# Shaping a minibinder against the PilV adhesin

The target was PilV, the shufflon-system tip adhesin of a conjugative plasmid pilus from Gammaproteobacteria, possibly just one domain of it. The starting design was a 72-residue minibinder.

Target sequence: GGTPYPVKALIQMAKDITAGLGGYIQDGKTATGALRSWSVALSNYGAKSGNGHIAVLLSTDELSGAAEDTDRLYRFQVNGRPDLNKRHTAIDMGSNNLNNVGAVNAQTGNFSGNVNGVNGTFSGQVKGNSGNFDVNVTAGGDIRSNNGWLITRNSKGWLNETHGGGFYMSDGS

Starting sequence: MKYFLIEVQIGKGKKVSYNLKLSKSLSKKEKKLARKVVKKLYKKLAKIKNKLFAKEDDDGNAILRFEVYKEQ

In silico complex, binder last:
Amino acid sequence: GGTPYPVKALIQMAKDITAGLGGYIQDGKTATGALRSWSVALSNYGAKSGNGHIAVLLSTDELSGAAEDTDRLYRFQVNGRPDLNKRHTAIDMGSNNLNNVGAVNAQTGNFSGNVNGVNGTFSGQVKGNSGNFDVNVTAGGDIRSNNGWLITRNSKGWLNETHGGGFYMSDGS
Amino acid sequence: MKYFLIEVQIGKGKKVSYNLKLSKSLSKKEKKLARKVVKKLYKKLAKIKNKLFAKEDDDGNAILRFEVYKEQ
């Protein structure tokens, strides 16, 4: 109730309140952190107190932060809390790099510049203005040129590796 | 850099409750922030009230008197 507590009880209550921000007042003059990390004269605050009081000391920034409920993205995994490593809105990189990415698992990509890589595998269409291949092109179906030539150089032409193939030219009837 | 002192006095009450006194030295913005912080502190202390009133002669009821001051 209204009686002062022994110093051990005050220290324990101060520790239970906060991780180091809590303290106690024994002599009516001095507030002391429960972990003895800080000590202040109450007169510096125009305050009076009796034995048995608990104190919390906050900087201007700590007062603002303690009053706010902020959502932050953690860099380290917390067991049982995967939500702390999850973004809830888009990231704006501000035209800065994203470096040292192990893998990108995404539904879509949109690139205004070059894409450099080793291999590409696409289950759908690849469409572009042109292609330049240093070695072979292998197709399981037709190769079509709608408005241009199929050109060979260096004394190479058409080779049909199996029977029954050839060149066909329709008369357009 | 300025600091704020939140002083908590434990008194005998008819139920577990709190009141709050804000020093006139706090600005309007600082008072708003202090009210939010004191409410959070009160909720925490209310959860641990058995630890606060461990003495056998306490009935478990208390008023927590919060006073907030700004460093002069």
């Amino acid at each position: 109730g209204g009686t002062p507590y022994p110093v051990k009880a005050l220290i324990q209550m101060a520790k239970d309140i906060t991780a180091g921000l809590g303290g106690y007042i024994q002599d009516g003059k001095t507030a002391t952190g429960a972990l003895r990390s800080w000590s202040v004269a109450l007169s510096n605050y125009g305050a009076k107190s009796g034995n048995g009081h608990i104190a919390v000391l906050l900087s201007t920034d700590e007062l603002s932060g303690a009053a706010e409920d902020t959502d932050r993205l953690y860099r380290f995994q917390v067991n049982g809390r995967p939500d702390l490593n999850k973004r809830h809105t888009a990231i704006d990189m501000g035209s800065n790099n994203l470096n040292n990415v192990g893998a990108v698992n995404a539904q879509t990509g949109n690139f205004s510049g070059n894409v450099n890589g080793v291999n590409g595998t696409f289950s759908g269409q690849v469409k572009g203005n042109s292609g330049n291949f240093d070695v072979n092109v292998t197709a399981g179906g037709d190769i079509r040129s709608n408005n241009g030539w199929l050109i060979t150089r260096n004394s190479k032409g058409w080779l049909n590796e199996t029977h029954g193939g050839g060149f066909y030219m329709s008369d357009g009837s | 850099m300025k600091y704020f002192l939140i002083e908590v006095q434990i008194g005998k009450g008819k139920k577990v409750s709190y009141n709050l006194k804000l020093s006139k030295s706090l600005s309007k913005k600082e008072k708003k922030l202090a009210r939010k912080v004191v409410k959070k502190l009160y909720k925490k202390l209310a959860k641990i009230k058995n630890k606060l009133f461990a003495k056998e002669d306490d009935d478990g009821n208390a008023i927590l008197r919060f006073e907030v001051y700004k460093e002069q």

The binder laid its first strand along the target's Ile54 to Thr60, joined by backbone hydrogen bonds. Its helix lay against target Met13, Ile17 and Leu63 to Ala67, and its C-terminus rested by target Asn44 and Tyr45. All structures and binding outcomes here were computed, and none was measured in an experiment.

Each candidate was made from the baseline, the best design up to that point, and compared with it.

## The first strand and its surroundings

The first candidate combined Q9N, D58N and E71R. Binder Gln9 had leaned on target His53 and binder Glu71 on target Tyr45, while the loop residue Asp58 had no steady partner. The candidate ranked lower and was dropped. It had no reliable placement on the target, so the cost could not be traced to any one replacement.

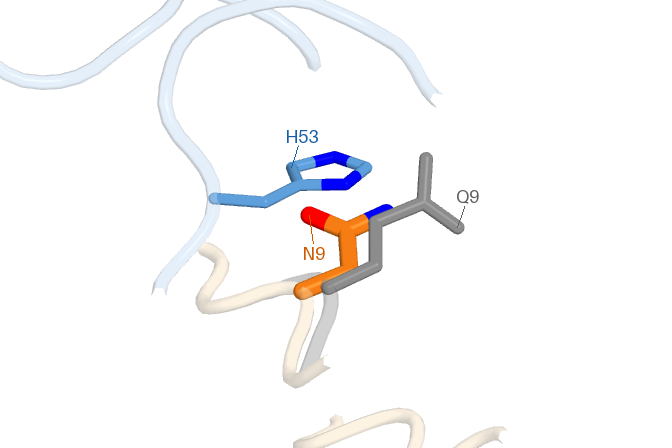
Q9N beside target His53, with the old side chain gray, the new one orange and target residues blue. These views use one predicted model apiece and draw its polar contacts as dashes; a bond that most other predictions lack is treated as absent in the text.

Q9R alone put a long cation in place of the glutamine beside target His53. Computed binding went down sharply, and the binder's position became uncertain. Since both asparagine and arginine had appeared in weaker candidates, this arrangement may have suited glutamine's particular length and neutral amide.

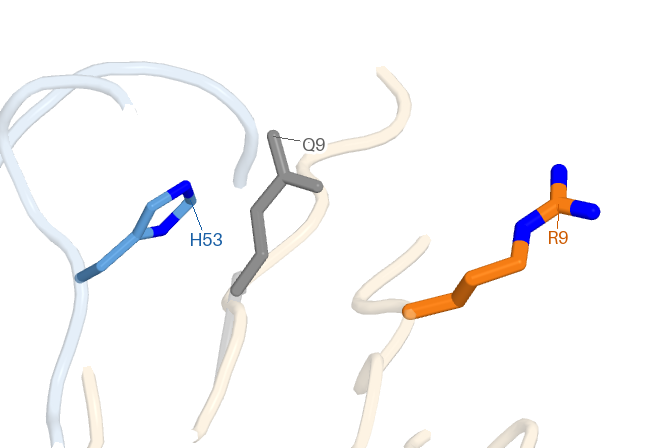
Q9R near target His53, with the variant laid onto the earlier pose.

Next came L5V and A34W. Leu5, on the binder's first strand, had rested against target Tyr45, and Ala34, in its helix, had only grazed target Leu63. Predicted binding was far weaker, with no dependable pose. Valine may have underfilled the hydrophobic patch by Tyr45, or tryptophan may have crowded the helix.

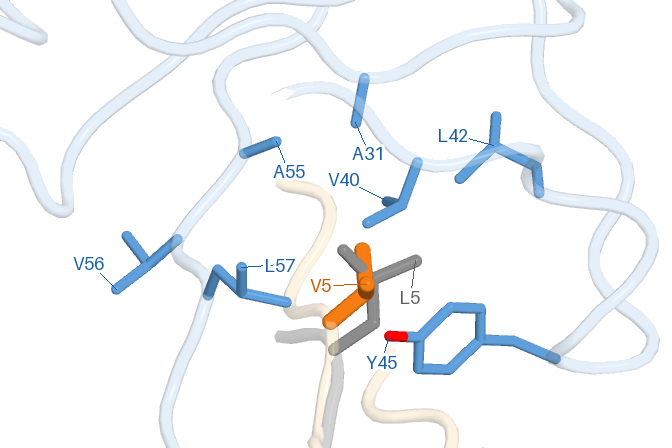
L5V among target Ala31, Val40, Leu42, Tyr45 and Ala55 to Leu57.

## Contacts at the two ends of the interface

F53I replaced a binder loop phenylalanine that just brushed target Tyr5. The candidate ranked far lower and could not be placed with confidence. So faint a contact did not explain the loss; perhaps the ring supported the binder's own structure.

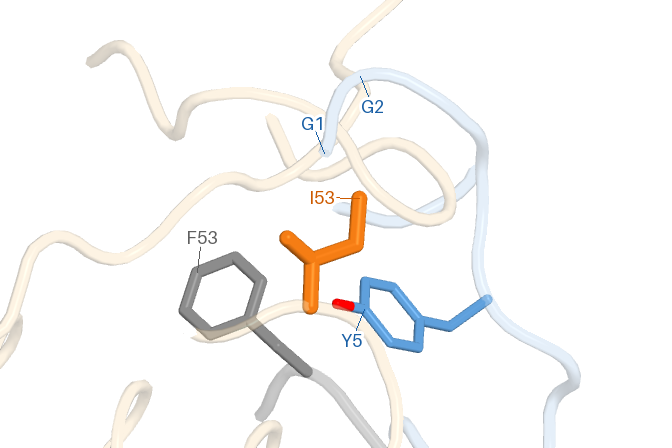
F53I near target Gly1, Gly2 and Tyr5, with the variant laid onto the earlier pose.

Another candidate paired F4L with L52I. Binder Phe4 had bonded through its backbone to target Leu58 and lain against Ser59, Thr60 and Leu63, while binder Leu52 had touched target Met13. This design was predicted to bind much more weakly, and no clear pose emerged. Both replacements stayed hydrophobic, so shape was the likelier problem, whether from the lost ring or from a β-branched residue in the helix.

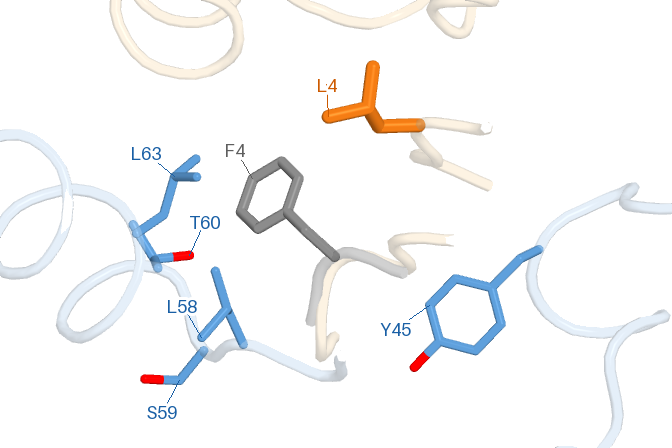
F4L near target Tyr45, Leu58 to Thr60 and Leu63, with the variant laid onto the earlier pose.

V37L enlarged a binder helix residue that met target Leu63, Ala66 and Ala67. With it came Q72M, at the terminal residue that had touched target Asn44 and Tyr45 and shared a backbone bond with Asn44. Computed binding went down, and the docking was again uncertain. Extra bulk under the helix or the loss of a polar terminal side chain could have been responsible. The starting design remained the baseline.

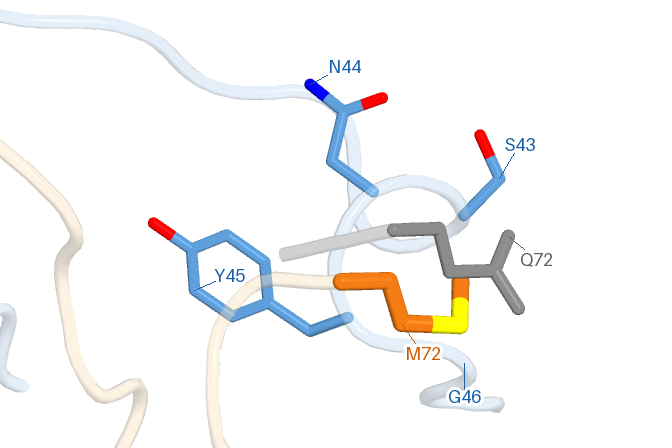
Q72M beside target Ser43, Asn44, Tyr45 and Gly46.

## The paired strands and the helix beside them

F4M, V8K and L52K were introduced together. Binder Phe4 had lain by target Ser59, Thr60 and Leu63, Val8 had paired with and leaned on target Ile54, and Leu52 had touched target Met13. The candidate was predicted to bind far more tightly and became the baseline.

The pose had shifted. Binder Met4 now sat among target Ala31, Leu42, Tyr45 and Ala55, Lys8 lay along target Ser49 and His53, and Lys52 had no steady partner. Binder Met1 took over Lys2's bonds to target Thr60. The strand had apparently slipped by one residue, which would turn its side chains to the opposite face, giving flexible methionine a hydrophobic pocket and lysine a polar edge. No replacement could be credited alone.

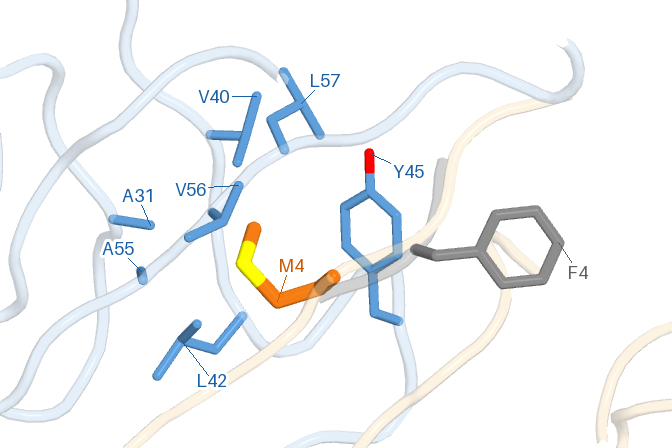
F4M among target Ala31, Leu42, Tyr45, Ala55 and their neighbours, with the old binder laid onto the new pose.

K49Y changed a binder helix lysine that now hydrogen-bonded to target Tyr5 and lay against Tyr5 and Met13. It ranked lower and was set aside. Tyrosine kept those contacts, but binder Met4 lost target Ala55 and binder Lys8 lost target Ser49. The bulkier ring may have nudged the strand out of its seat.

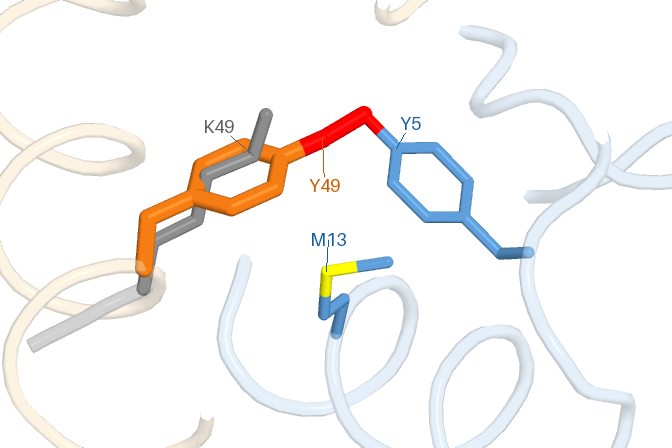
K49Y against target Tyr5 and Met13.

Q9R was then tried with Q72N. In the shifted pose, binder Gln9 paired with the backbone of target Thr3 and touched Tyr5, while Gln72 still sat at target Asn44 and Tyr45. Predicted binding was stronger, and both replacements were carried forward. Arg9 added hydrogen bonds to the backbone of target Thr3 and Pro4, and Asn72 to that of Ser43 and Asn44, although the binder's strand gave up contacts with target Ala55 and Ser49. Either set of bonds could have helped. Arginine, so costly earlier, now faced a loop whose carbonyls probably suited its guanidinium group.

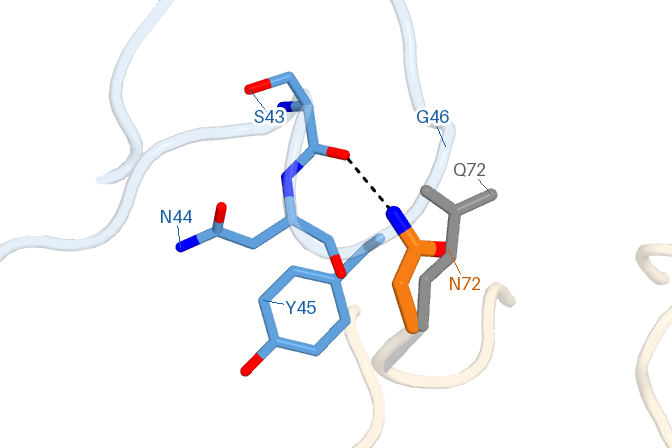
Q72N beside target Ser43, Asn44, Tyr45 and Gly46.

## The middle of the first strand and the third strand

The next candidate carried L5R, E30R and L64I. Binder Leu5 now paired with target Val56 and touched Val56 and Leu58, Glu30 leaned on target Leu63, and Leu64, in the third strand, skimmed target Tyr5. Computed binding fell steeply, leaving no trustworthy pose. A charge forced against valine and leucine was a plausible cause, though the other replacements could not be excluded.

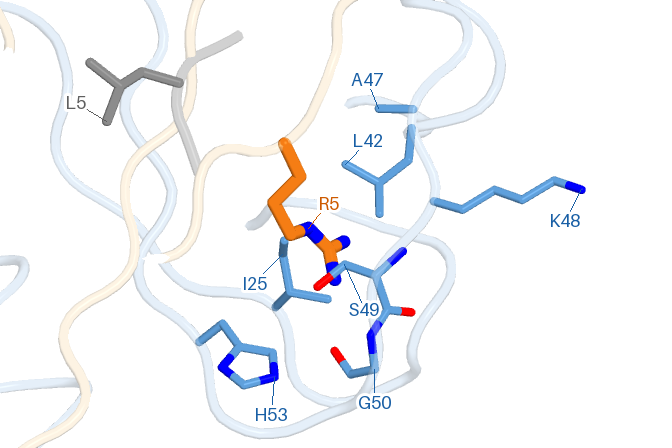
L5R with target Ile25, Leu42, Ala47 to Gly50 and His53, the variant laid onto the earlier pose.

K70M removed a charge from the binder's third strand, where the lysine had made only glancing contact with target Asn44 and Tyr45. The design was predicted to bind far worse and had no settled position. The contacts offered no explanation for so large an effect.

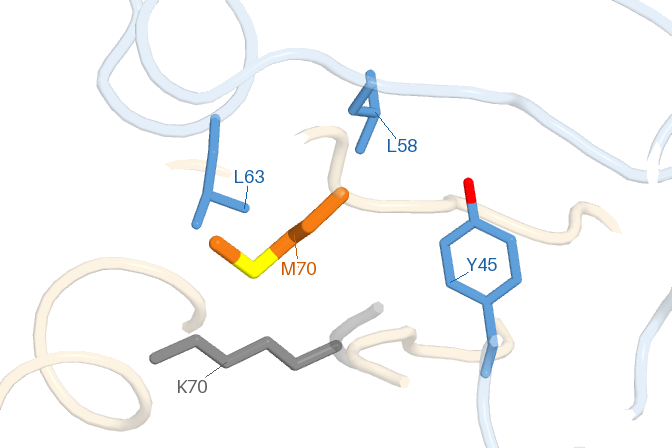
K70M with target Tyr45, Leu58 and Leu63, the variant laid onto the earlier pose.

L5I, E7H and K8G all fell in the binder's first strand. Leu5 had touched target Val56 and Leu58, Glu7 had bonded to target Tyr5 and the Ile54 backbone, and Lys8 had lain along target Ser49 and His53. The candidate ranked lower, so the baseline stood. His7 preserved the glutamate's contacts, but Ile5 kept only its backbone pairing and Gly8 scarcely reached His53. Binder Arg9 also lost its bond to target Pro4. Poorer side-chain contact, along with glycine's flexibility, probably outweighed the helix's new contacts with target Ala67.

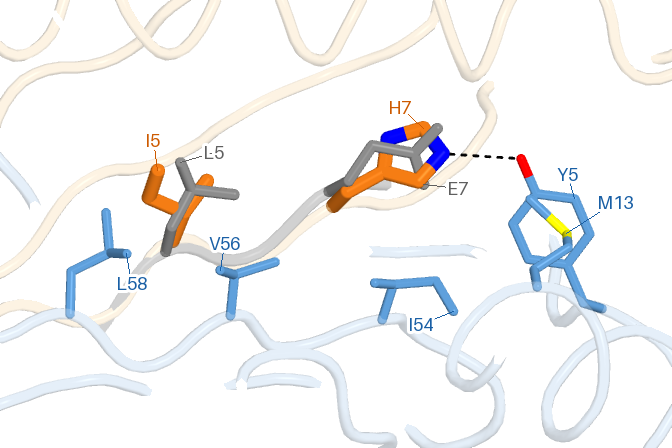
E7H and L5I beside target Tyr5, Met13, Ile54, Val56 and Leu58.

## The target's N-terminal region and the binder's tail

D57I replaced a binder loop aspartate that had rested on target Pro6. Computed binding went up, and this candidate became the baseline. Ile57 nestled against target Tyr5, Ala9 and Met13, a largely nonpolar surface that probably favored a hydrocarbon over a carboxylate. At the far end, binder Met1 traded its bonds to target Thr60 for a bond to Tyr45 and contacts with Leu21 and Leu57.

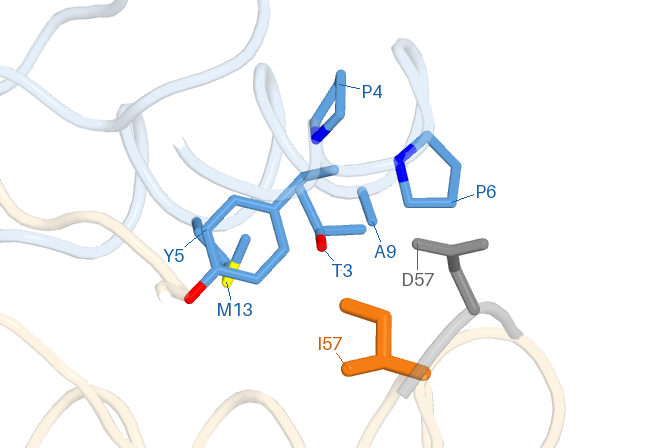
D57I among target Thr3 to Pro6, Ala9 and Met13.

L33E came with N72Q. Binder Leu33 had touched target Leu63 and Ser64, and Asn72 had bonded to the backbone of target Ser43 and Asn44. Predicted binding was essentially unchanged, and the baseline was kept. Glu33 met the same partners as leucine, while Gln72 lost the side-chain bonds but kept the backbone pairing and touched target Tyr45. Unless the effects cancelled, both positions had some latitude.

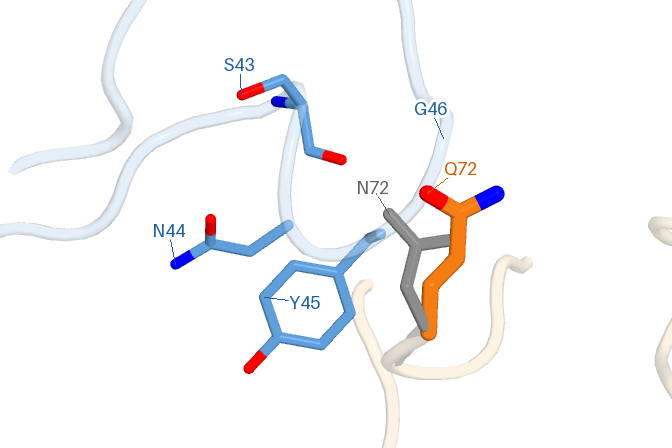
N72Q beside target Ser43, Asn44, Tyr45 and Gly46.

Another candidate combined R9I, E30D and Y69F. Binder Arg9 had bonded to target Thr3 and Pro4, Glu30 had touched target Leu63, and Tyr69 had covered target Tyr45 to Ala47. It was predicted to bind more weakly and was not retained. Asp30 and Phe69 kept their partners. Ile9 stayed against Thr3 and Tyr5 but could not make side-chain hydrogen bonds, and binder Lys8 lost hold of target Lys48 and Ser49. Those losses were the likeliest cause.

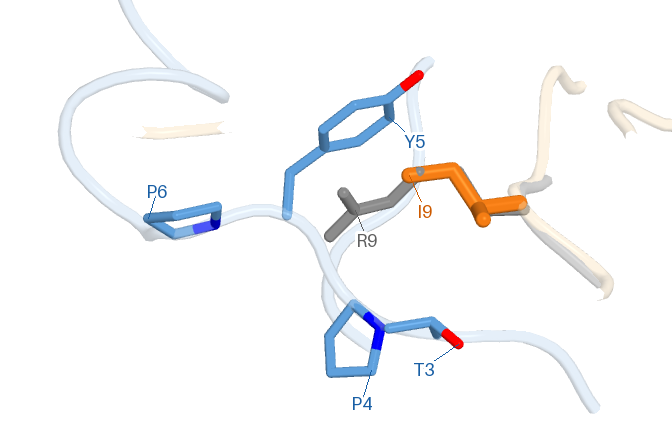
R9I beside target Thr3, Pro4, Tyr5 and Pro6.

E7R was paired with D59E. Binder Glu7 had bonded to target Tyr5 and the Ile54 backbone, and the loop residue Asp59 had lightly touched Tyr5. The candidate ranked lower. Arg7 kept both bonds, and Glu59 had no steady partner. Despite new loop contacts with target Pro6 and Lys8, the binder lost hydrogen bonds from its own Lys8, Arg9 and Lys49. Another positive charge among these cations may have unsettled them.

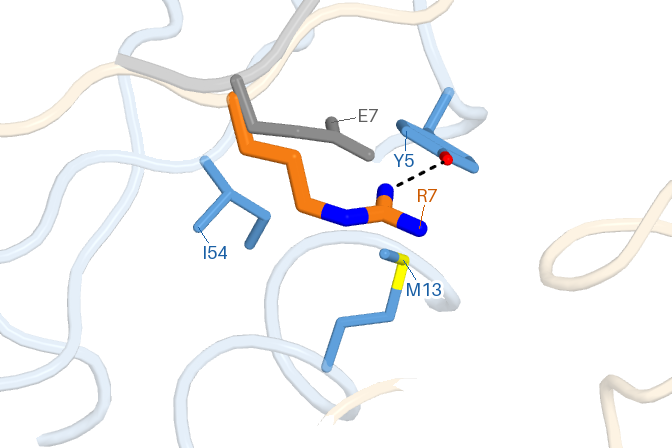
E7R beside target Tyr5, Met13 and Ile54.

## The final interface

The best design was the D57I candidate, which carried F4M, V8K, Q9R, L52K, D57I and Q72N. It ranked far higher than the start, and its predicted interface was confident.

Final sequence: MKYMLIEKRIGKGKKVSYNLKLSKSLSKKEKKLARKVVKKLYKKLAKIKNKKFAKEIDDGNAILRFEVYKEN

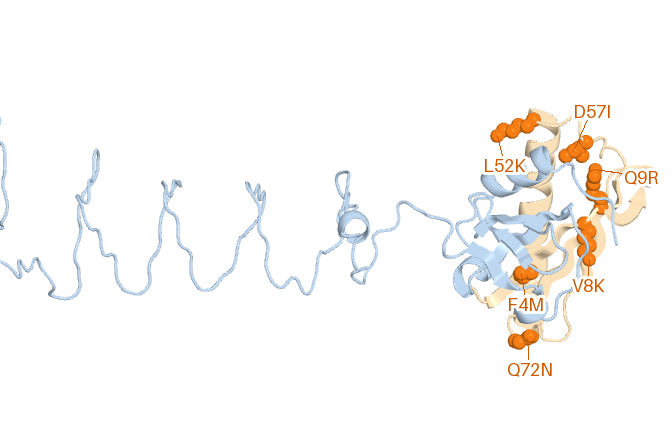
The final complex, with the target pale blue, the binder pale orange and side chains that differ from the start as orange spheres.

The predictions favored a binder strand paired with target Ile54, Val56 and Leu58, with a flexible hydrophobic residue at binder position 4 reaching target Leu42, Tyr45 and Leu57. They also favored long hydrogen-bond donors at the strand's end: Lys8 toward the backbone of target Lys48, and Arg9 toward that of Thr3 and Pro4.

Around target Tyr5, Ala9 and Met13, the preferred set was a hydrophobic Ile57, the best-isolated gain, together with Phe53 and hydrogen bonds to Tyr5 from binder Glu7 and Lys49. Binder Lys52 formed a salt bridge with target Asp16. At the other end, an aromatic residue at 69 covered target Tyr45, and either amide served at 72.

The predictions argued against tyrosine at binder position 49, methionine at 70 and, in the starting pose, isoleucine at 53. Less certainly, because other replacements accompanied them, they disfavored arginine at 5 or 7, glycine at 8 and a purely hydrophobic residue at 9. Such preferences could depend on the pose, so an earlier loser may deserve another look whenever the strand shifts.